# A nanobody on the helix and strand edge of a TfoX family protein

The surface covered by the binder is a helix, the loop that follows it and the strand beyond, and it is rich in acidic side chains. It belongs to a TfoX family protein from *Sphingobacterium*, and the sequence used may be one domain of it. The binder was a nanobody, a single antibody domain that reaches its target through three loops, CDR1 to CDR3. All structures and all binding outcomes described here were computed, and none was measured.

Target sequence: MAYNNELVNRVRERLSLEDNMEVEEKKMFSGLSFLVNGKMCINISHDNLMCRYNAELEDEVSGKKGFLPMMMKGKQLKGYCYVEPSGFQKSDDFEYWIKTCLDYNPSAKASKKKM

Starting nanobody sequence: QVQLVESGGGLVQAGGSLRLSCAASESIDDTYFMGWFRQAPGPEREFVATISWLNGRTYYRNSVKGRFTISRDNAKNTVYLQMNNMKPEDTAVYYCAAKRFGIGTGEPWKNYWGQGTQVTVSS

Predicted structure:
Amino acid sequence: MAYNNELVNRVRERLSLEDNMEVEEKKMFSGLSFLVNGKMCINISHDNLMCRYNAELEDEVSGKKGFLPMMMKGKQLKGYCYVEPSGFQKSDDFEYWIKTCLDYNPSAKASKKKM
Amino acid sequence: QVQLVESGGGLVQAGGSLRLSCAASESIDDTYFMGWFRQAPGPEREFVATISWLNGRTYYRNSVKGRFTISRDNAKNTVYLQMNNMKPEDTAVYYCAAKRFGIGTGEPWKNYWGQGTQVTVSS
């Protein structure tokens, strides 16, 4: 199984409360991504959230329960993380991560690898 | 292409009740949320209540919890908003919304809006 359907539905329910936002769901990264206004915002990978966040918030974000840094070529890719289930079981914690991703999203750019 | 038709708006005294209805022109299935947003004079439309067609789960704006109830009639493709103990601050144009999510293929969610129905609460 590539992603937890209950978690996907939980994200759908939360995003449905937003006014006038373009949402796409794509199968990506062996999971399901929510693209908001054309930019990847949140992904569900197995039982984890994968989040994009403002890298300037690193000190705050990296101290949250369930935070796992995303590593690329031996370095942390700041501005991306995984969050384990312990980090979003409570409603307030789930809201924190969704809001963190949505708050960053207007500033996000479409990611493309350089050749 | 979904069209939404609201009804049930009007004038009510503070403490009174109204019931809004919104009928969809097409069958609504498990890929939809339906609900209500409202706009008082001002720039932003605010969330009021939604219901998931998949599992019937409901969500409410904090200021209406305990006073408003969203419900559905699947056979009629209709959502209702029962508004009790109404307050002047509930005065707004109420818009029905339907949101259809795509499942895993890159299809955008589709958003449908009604024309709006005026609700006015006099003190």

Residues were numbered sequentially along each chain. In the starting model, the binder's F33 (CDR1) packed on R12, E13 and S16 of the target helix. In CDR2, N55, R57 and Y59 gathered around the target's E13. CDR3 ran beside the strand, where W109 packed on R12, L15, S16 and V23, while T105 and G106 paired with E25 through their backbones. Framework residues F37 and F47 covered the target's L17. Each round altered one or more binder residues in the running best, the strongest predicted design to that point.

## CDR3 beside the acidic strand

The first round made the mutation P108K, late in CDR3, where the proline had packed on the target's E24. The modelled interaction got stronger, and K108 was carried forward. The lysine packed on E22 and E24 and formed a salt bridge with E22. A positive charge among acidic residues probably explains the gain.

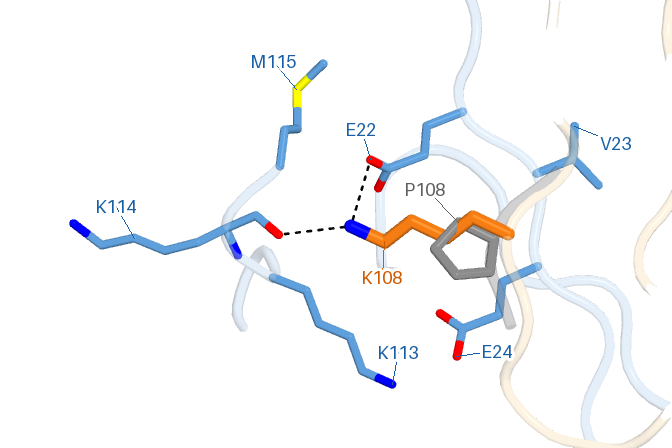
Close-up of P108K near E22 and E24 of the target, with the old side chain in gray, the new one in orange and target residues in blue. Each close-up shows one of several predicted models, with close polar atoms joined by dashes; some don't hold up in repeat predictions, and the text doesn't count them.

## CDR2 over the helix, and the tip of CDR3

The second round combined S52R and Y59S in CDR2 with E107H in CDR3. S52 had no steady contact, Y59 hydrogen-bonded to E13 and packed on E13 and L17, and E107 only grazed the strand. The predicted interaction weakened, so the running best stood. R52 came close to the target's R12, a like charge, and S59 kept only a slight touch on L17. N55 also lost its hydrogen bond to E13, although H107 gained backbone pairing with E25 and R45 packed on D19. Lost contacts at E13 may have outweighed these gains, but the three mutations cannot be separated.

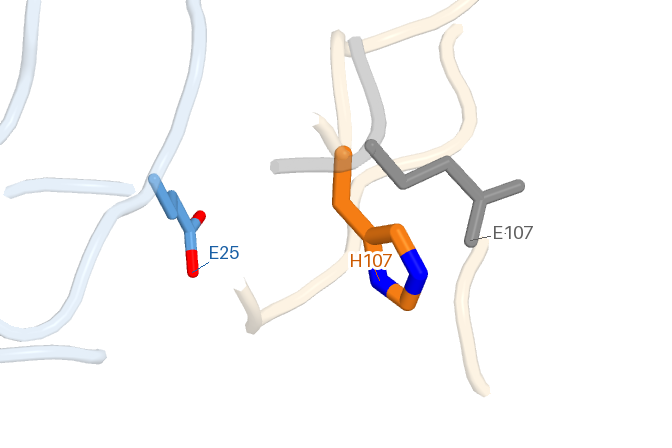
Close-up of E107H beside the target's E25.

S52M, G104S and G106Q came next. S52 was still without a steady partner, G104 lay lightly against E25, and G106 paired with E25 through its backbone. In the model, binding became weaker and the set was dropped. M52 packed on N9 and E13, and Q106 packed on K26, but the backbone pairing at 106 was gone. Its loss is one possible cause among three changes.

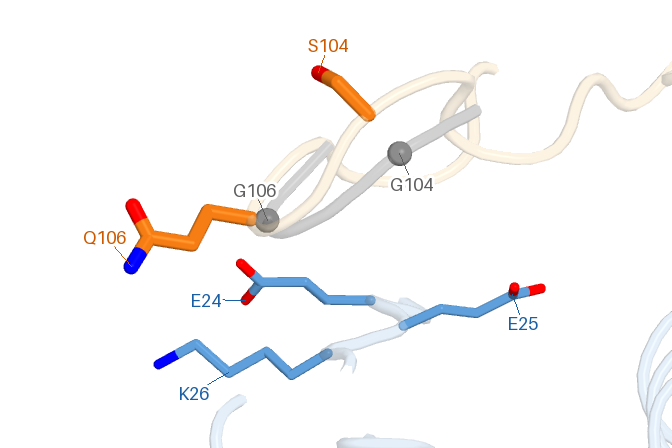
Close-up of G106Q and G104S near the target's E24, E25 and K26.

A single mutation followed, G102P, at a CDR3 glycine that made only light contact with E25. The modelled interaction held level, and the running best kept its glycine. P102 touched E25 just as lightly, while R45 gained packing on D19. So little changed at position 102 that a level result is unsurprising.

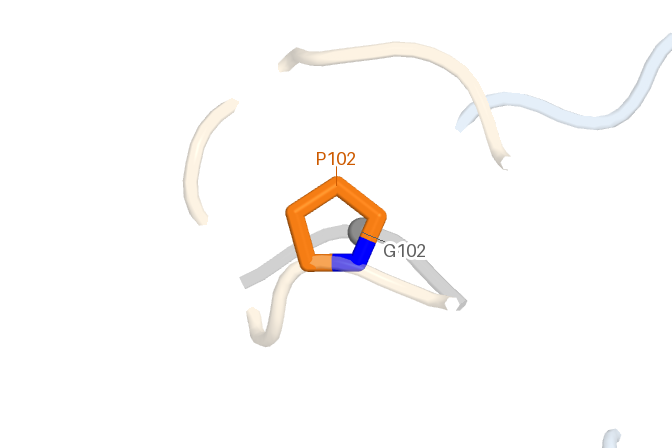
Close-up of G102P, with no target residue near enough to be drawn.

The fifth round joined Y59V, F101L and G104P. Y59 held E13 by a hydrogen bond and packed on E13 and L17, F101 packed on R12, and G104 lay lightly against E25. Predicted binding weakened, and none of the three was kept. V59 and L101 still packed on their former partners, but the hydrogen bonds to E13 from positions 59 and 55 disappeared, as did the backbone pairing of G106. Valine has no polar group in its side chain to replace the tyrosine's hydroxyl, which probably contributed.

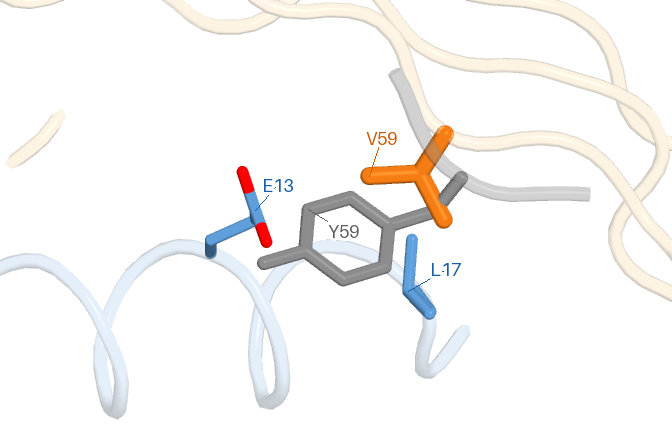
Close-up of Y59V near E13 and L17 of the target.

R57Y tested the CDR2 arginine alone. R57 had packed on the target's E13 and formed a salt bridge with it. The computed interaction became weaker, and R57 stayed. Y57 made only slight contact with E13. Tyrosine carries no positive charge to pair with the glutamate, the likeliest reason for the loss.

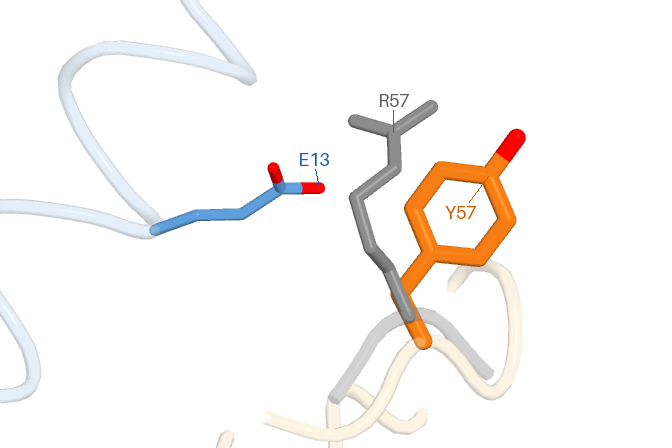
Close-up of R57Y beside the target's E13.

## CDR1 against the helix, and neighbouring CDR3 positions

In the next round F33L, I103L and K108P were made together. F33 packed on R12, E13 and S16, I103 had no steady contact, and K108 held E22 by its salt bridge while packing on E22 and E24. Overall, the modelled interaction was unchanged, and the running best was retained. L33 lost R12, and P108 kept only E24. Against that, L103 packed on R12 and made a backbone hydrogen bond to E25, S52 bonded to and packed on E13, and F101 added S16. Gains and losses may have cancelled, so the result does not show that any one replacement was harmless.

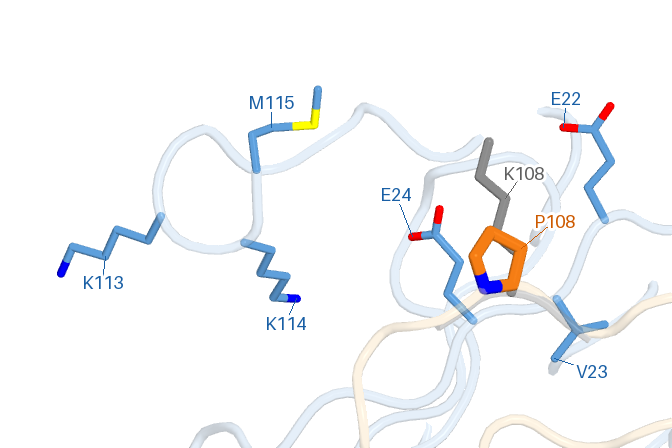
Close-up of K108P near E22, V23 and E24 of the target.

T105S shortened a CDR3 side chain that, in the running best, only grazed the target's E25. No clear change in predicted binding followed, and T105 remained. S105 lay lightly against E25, K26 and K27. Both residues are small and carry a hydroxyl, which fits the flat result.

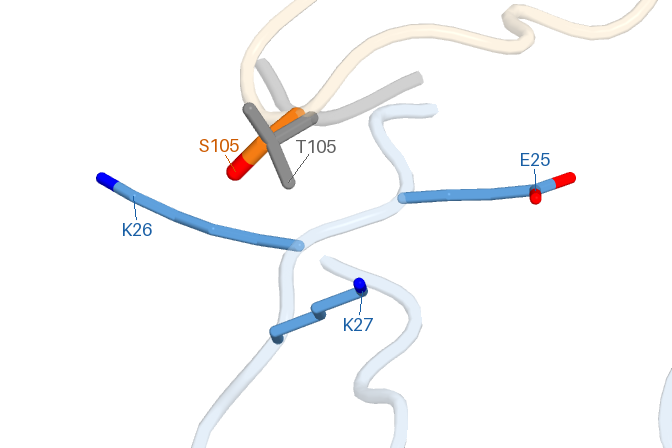
Close-up of T105S near E25, K26 and K27 of the target.

F33Y added a single hydroxyl to the CDR1 aromatic that packed on R12, E13 and S16. The modelled interaction became much weaker, and F33 was kept. Y33 packed on the same three residues, so the contacts do not explain the size of the drop. The added polar group may be poorly accommodated in this packed spot.

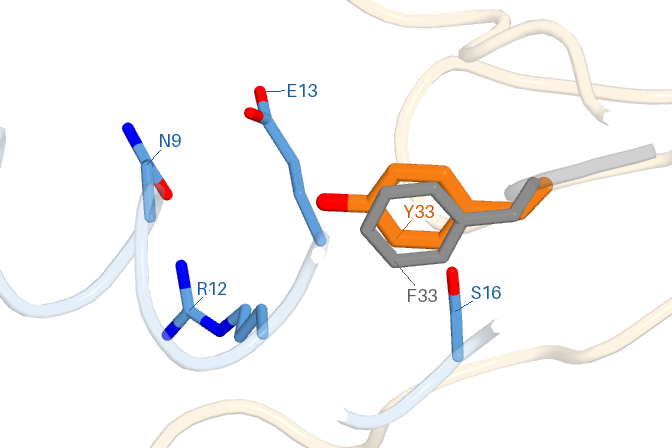
Close-up of F33Y near N9, R12, E13 and S16 of the target.

F33W placed a larger aromatic at the same position, against the same three helix residues. Predicted binding weakened, and phenylalanine again stayed. W33 packed on E13 and S16 but no longer on R12, while W109 of the binder picked up E25 and F34. The bulkier side chain probably fitted less well beside the helix.

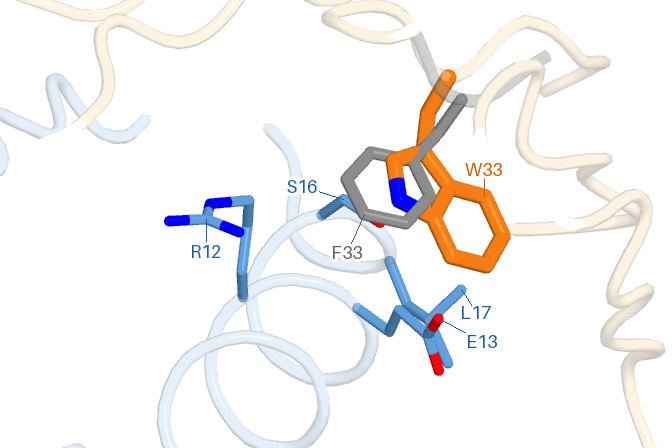
Close-up of F33W near R12, E13, S16 and L17 of the target.

## The tip of CDR3 and the strand edge

G106Y replaced the CDR3 glycine whose backbone paired with the target's E25. The modelled interaction was essentially unaltered, and G106 stayed in the running best. Y106 had no steady contact and the backbone pairing was lost. The contacts alone would suggest a penalty, and they do not explain why none appeared.

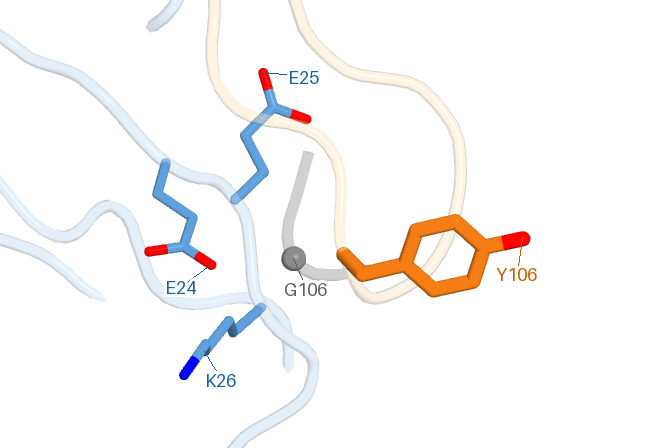
Close-up of G106Y near E24, E25 and K26 of the target.

S52A, R100K and G102P were then combined. Neither S52 nor R100 had a steady contact, and G102 touched E25 lightly. The predicted interaction got stronger, and all three mutations entered the running best. P102 now packed on E25, A52 lightly touched E13, and K100 still had no steady contact. Elsewhere, the side chain of T105 hydrogen-bonded to the backbone of K27, and E107 paired with E25 through its backbone. G102P alone had made no clear difference earlier, and the other two had not been tried singly, so the gain belongs to the combination.

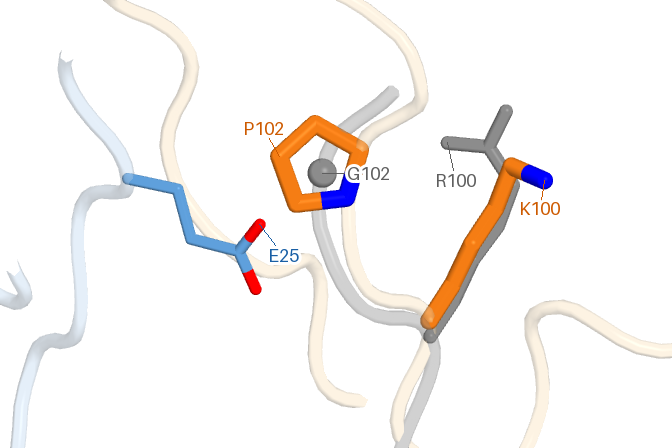
Close-up of G102P and R100K near the target's E25.

G106D returned to the glycine that paired with E25, now on the updated design. Binding was predicted to be about equal, and the glycine was retained. D106 packed on K26, and its side chain hydrogen-bonded to the backbone of K27, but the pairing with E25 and the bond from T105 to K27 were lost. An acid beside lysines is reasonable chemistry, and it may have offset those losses.

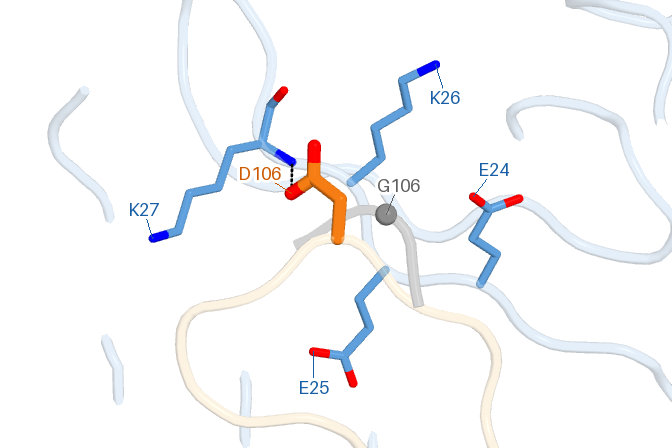
Close-up of G106D near E24, E25, K26 and K27 of the target.

## The CDR3 core, CDR2 and the helix contacts

K99A, P102K and W109F were introduced together. K99 packed on S16, and its side chain hydrogen-bonded to the backbone of E18. P102 packed on E25. W109 packed on R12, L15, S16 and V23, paired with V23 through its backbone and hydrogen-bonded to E25. The modelled interaction fell sharply, and the running best was unchanged. The model gave no dependable placement for the variant, so its new contacts cannot be read. Removing the lysine's charge and the tryptophan's larger ring system may both have mattered, but the round does not separate them.

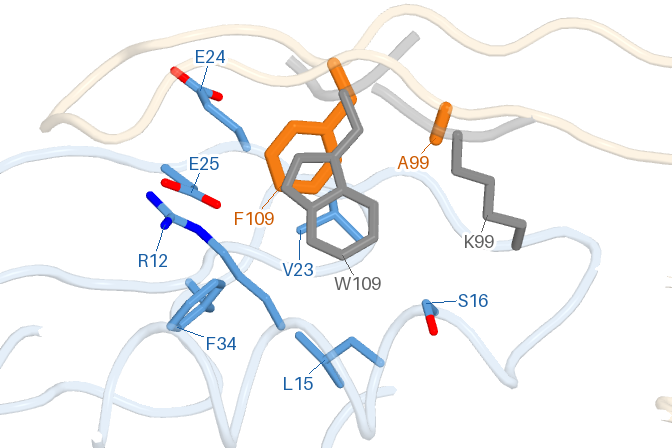
Close-up of W109F and K99A near R12, L15, S16, V23, E24, E25 and F34 of the target, with the variant laid onto the earlier design's pose.

A52I enlarged the small CDR2 residue that lightly touched E13. The computed interaction weakened, and A52 remained. I52 packed on E13, but F33 lost its own packing there. The bulkier side chain may have gained its contact at the expense of F33.

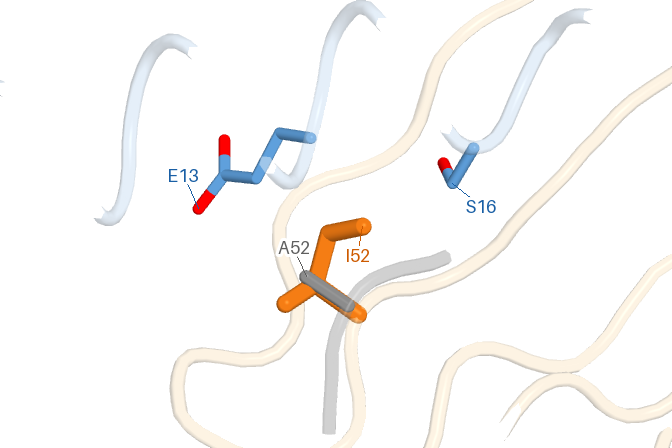
Close-up of A52I near E13 and S16 of the target.

T105S, G106L and N111S then altered three CDR3 positions. T105 packed on K27 and hydrogen-bonded to its backbone, G106 paired with E25, and N111 lay lightly against M21. Predicted binding became weaker, and the set was not adopted. None of the new residues held a steady contact, and K108 also lost its packing and salt bridge with E22. The weakening fits this broad loss, with no single mutation identifiable as its source.

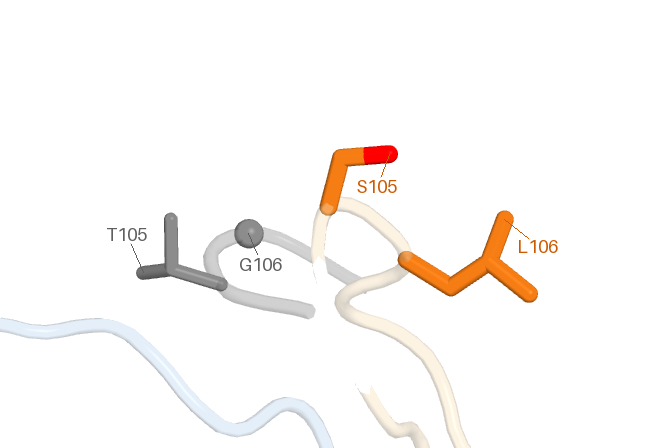
Close-up of T105S and G106L, with the old binder laid onto the new pose and no target residue near enough to be drawn.

F101E exchanged the CDR3 aromatic that packed on R12 for an acid. The modelled interaction became much weaker, and F101 stayed in place. No reliable arrangement emerged from the model, so whether E101 met R12 is unknown. A negative charge on a largely acidic surface, together with the loss of the aromatic ring, is a plausible cause.

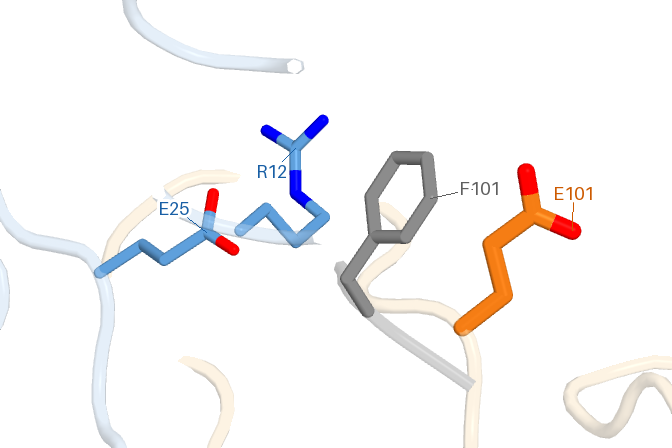
Close-up of F101E near R12 and E25 of the target.

F33Y reappeared with G104T and E107D. F33 packed on R12, E13 and S16, G104 grazed E25, and E107 paired with E25 through its backbone. Predicted binding again dropped heavily, and the running best was left as it was. Y33 kept its three partners and D107 its pairing, while T104 had no steady contact. The contacts explain little, although F33Y had produced a similar fall alone on the earlier design.

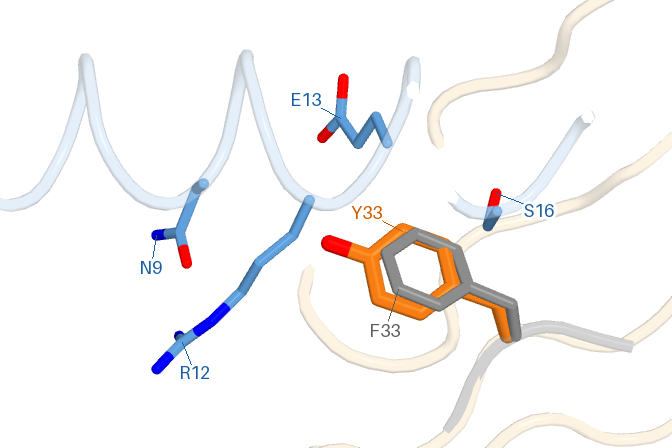
Close-up of F33Y near N9, R12, E13 and S16 of the target.

## The overall best design

The overall best was the design carrying P108K, S52A, R100K and G102P, with a predicted interaction much stronger than that of the starting nanobody.

Final nanobody sequence: QVQLVESGGGLVQAGGSLRLSCAASESIDDTYFMGWFRQAPGPEREFVATIAWLNGRTYYRNSVKGRFTISRDNAKNTVYLQMNNMKPEDTAVYYCAAKKFPIGTGEKWKNYWGQGTQVTVSS

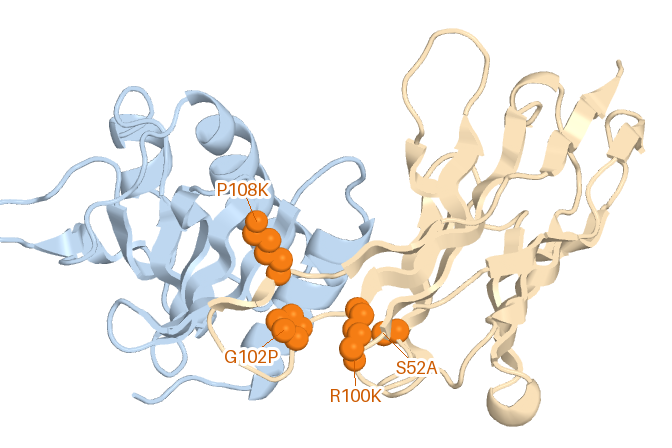
The whole final complex, with the target in pale blue, the binder in pale orange and the side chains that differ from the start as orange spheres.

## What this target wants from a binder

The predictions favored phenylalanine at position 33, against the helix. Tyrosine was much weaker there and tryptophan weaker, while leucine was seen only in a combination that broke even. Nearby, E13 favored a positive partner, R57. Y59 also appeared useful, though its replacements were tested only alongside other mutations. Position 52 seemed to suit a small residue: isoleucine weakened the prediction alone, and arginine and methionine did so in combinations.

Along the acidic strand, lysine at 108 was favored when tested alone, although a combination that returned proline there broke even. An aromatic at 101 looked preferable to an acid, while leucine there remains unresolved. K99 and W109 made extensive contacts, but their individual importance was not isolated. Position 106 tolerated tyrosine and aspartate, so its backbone pairing did not appear essential. Proline at 102 was neutral alone and part of a favorable trio.

For a new binder, the predictions favor positive side chains facing E13 and E22, a snug nonpolar aromatic against the helix and a small residue at 52. They advise against placing an acid at 101, extra bulk at 52, or a hydroxyl or a larger ring at 33.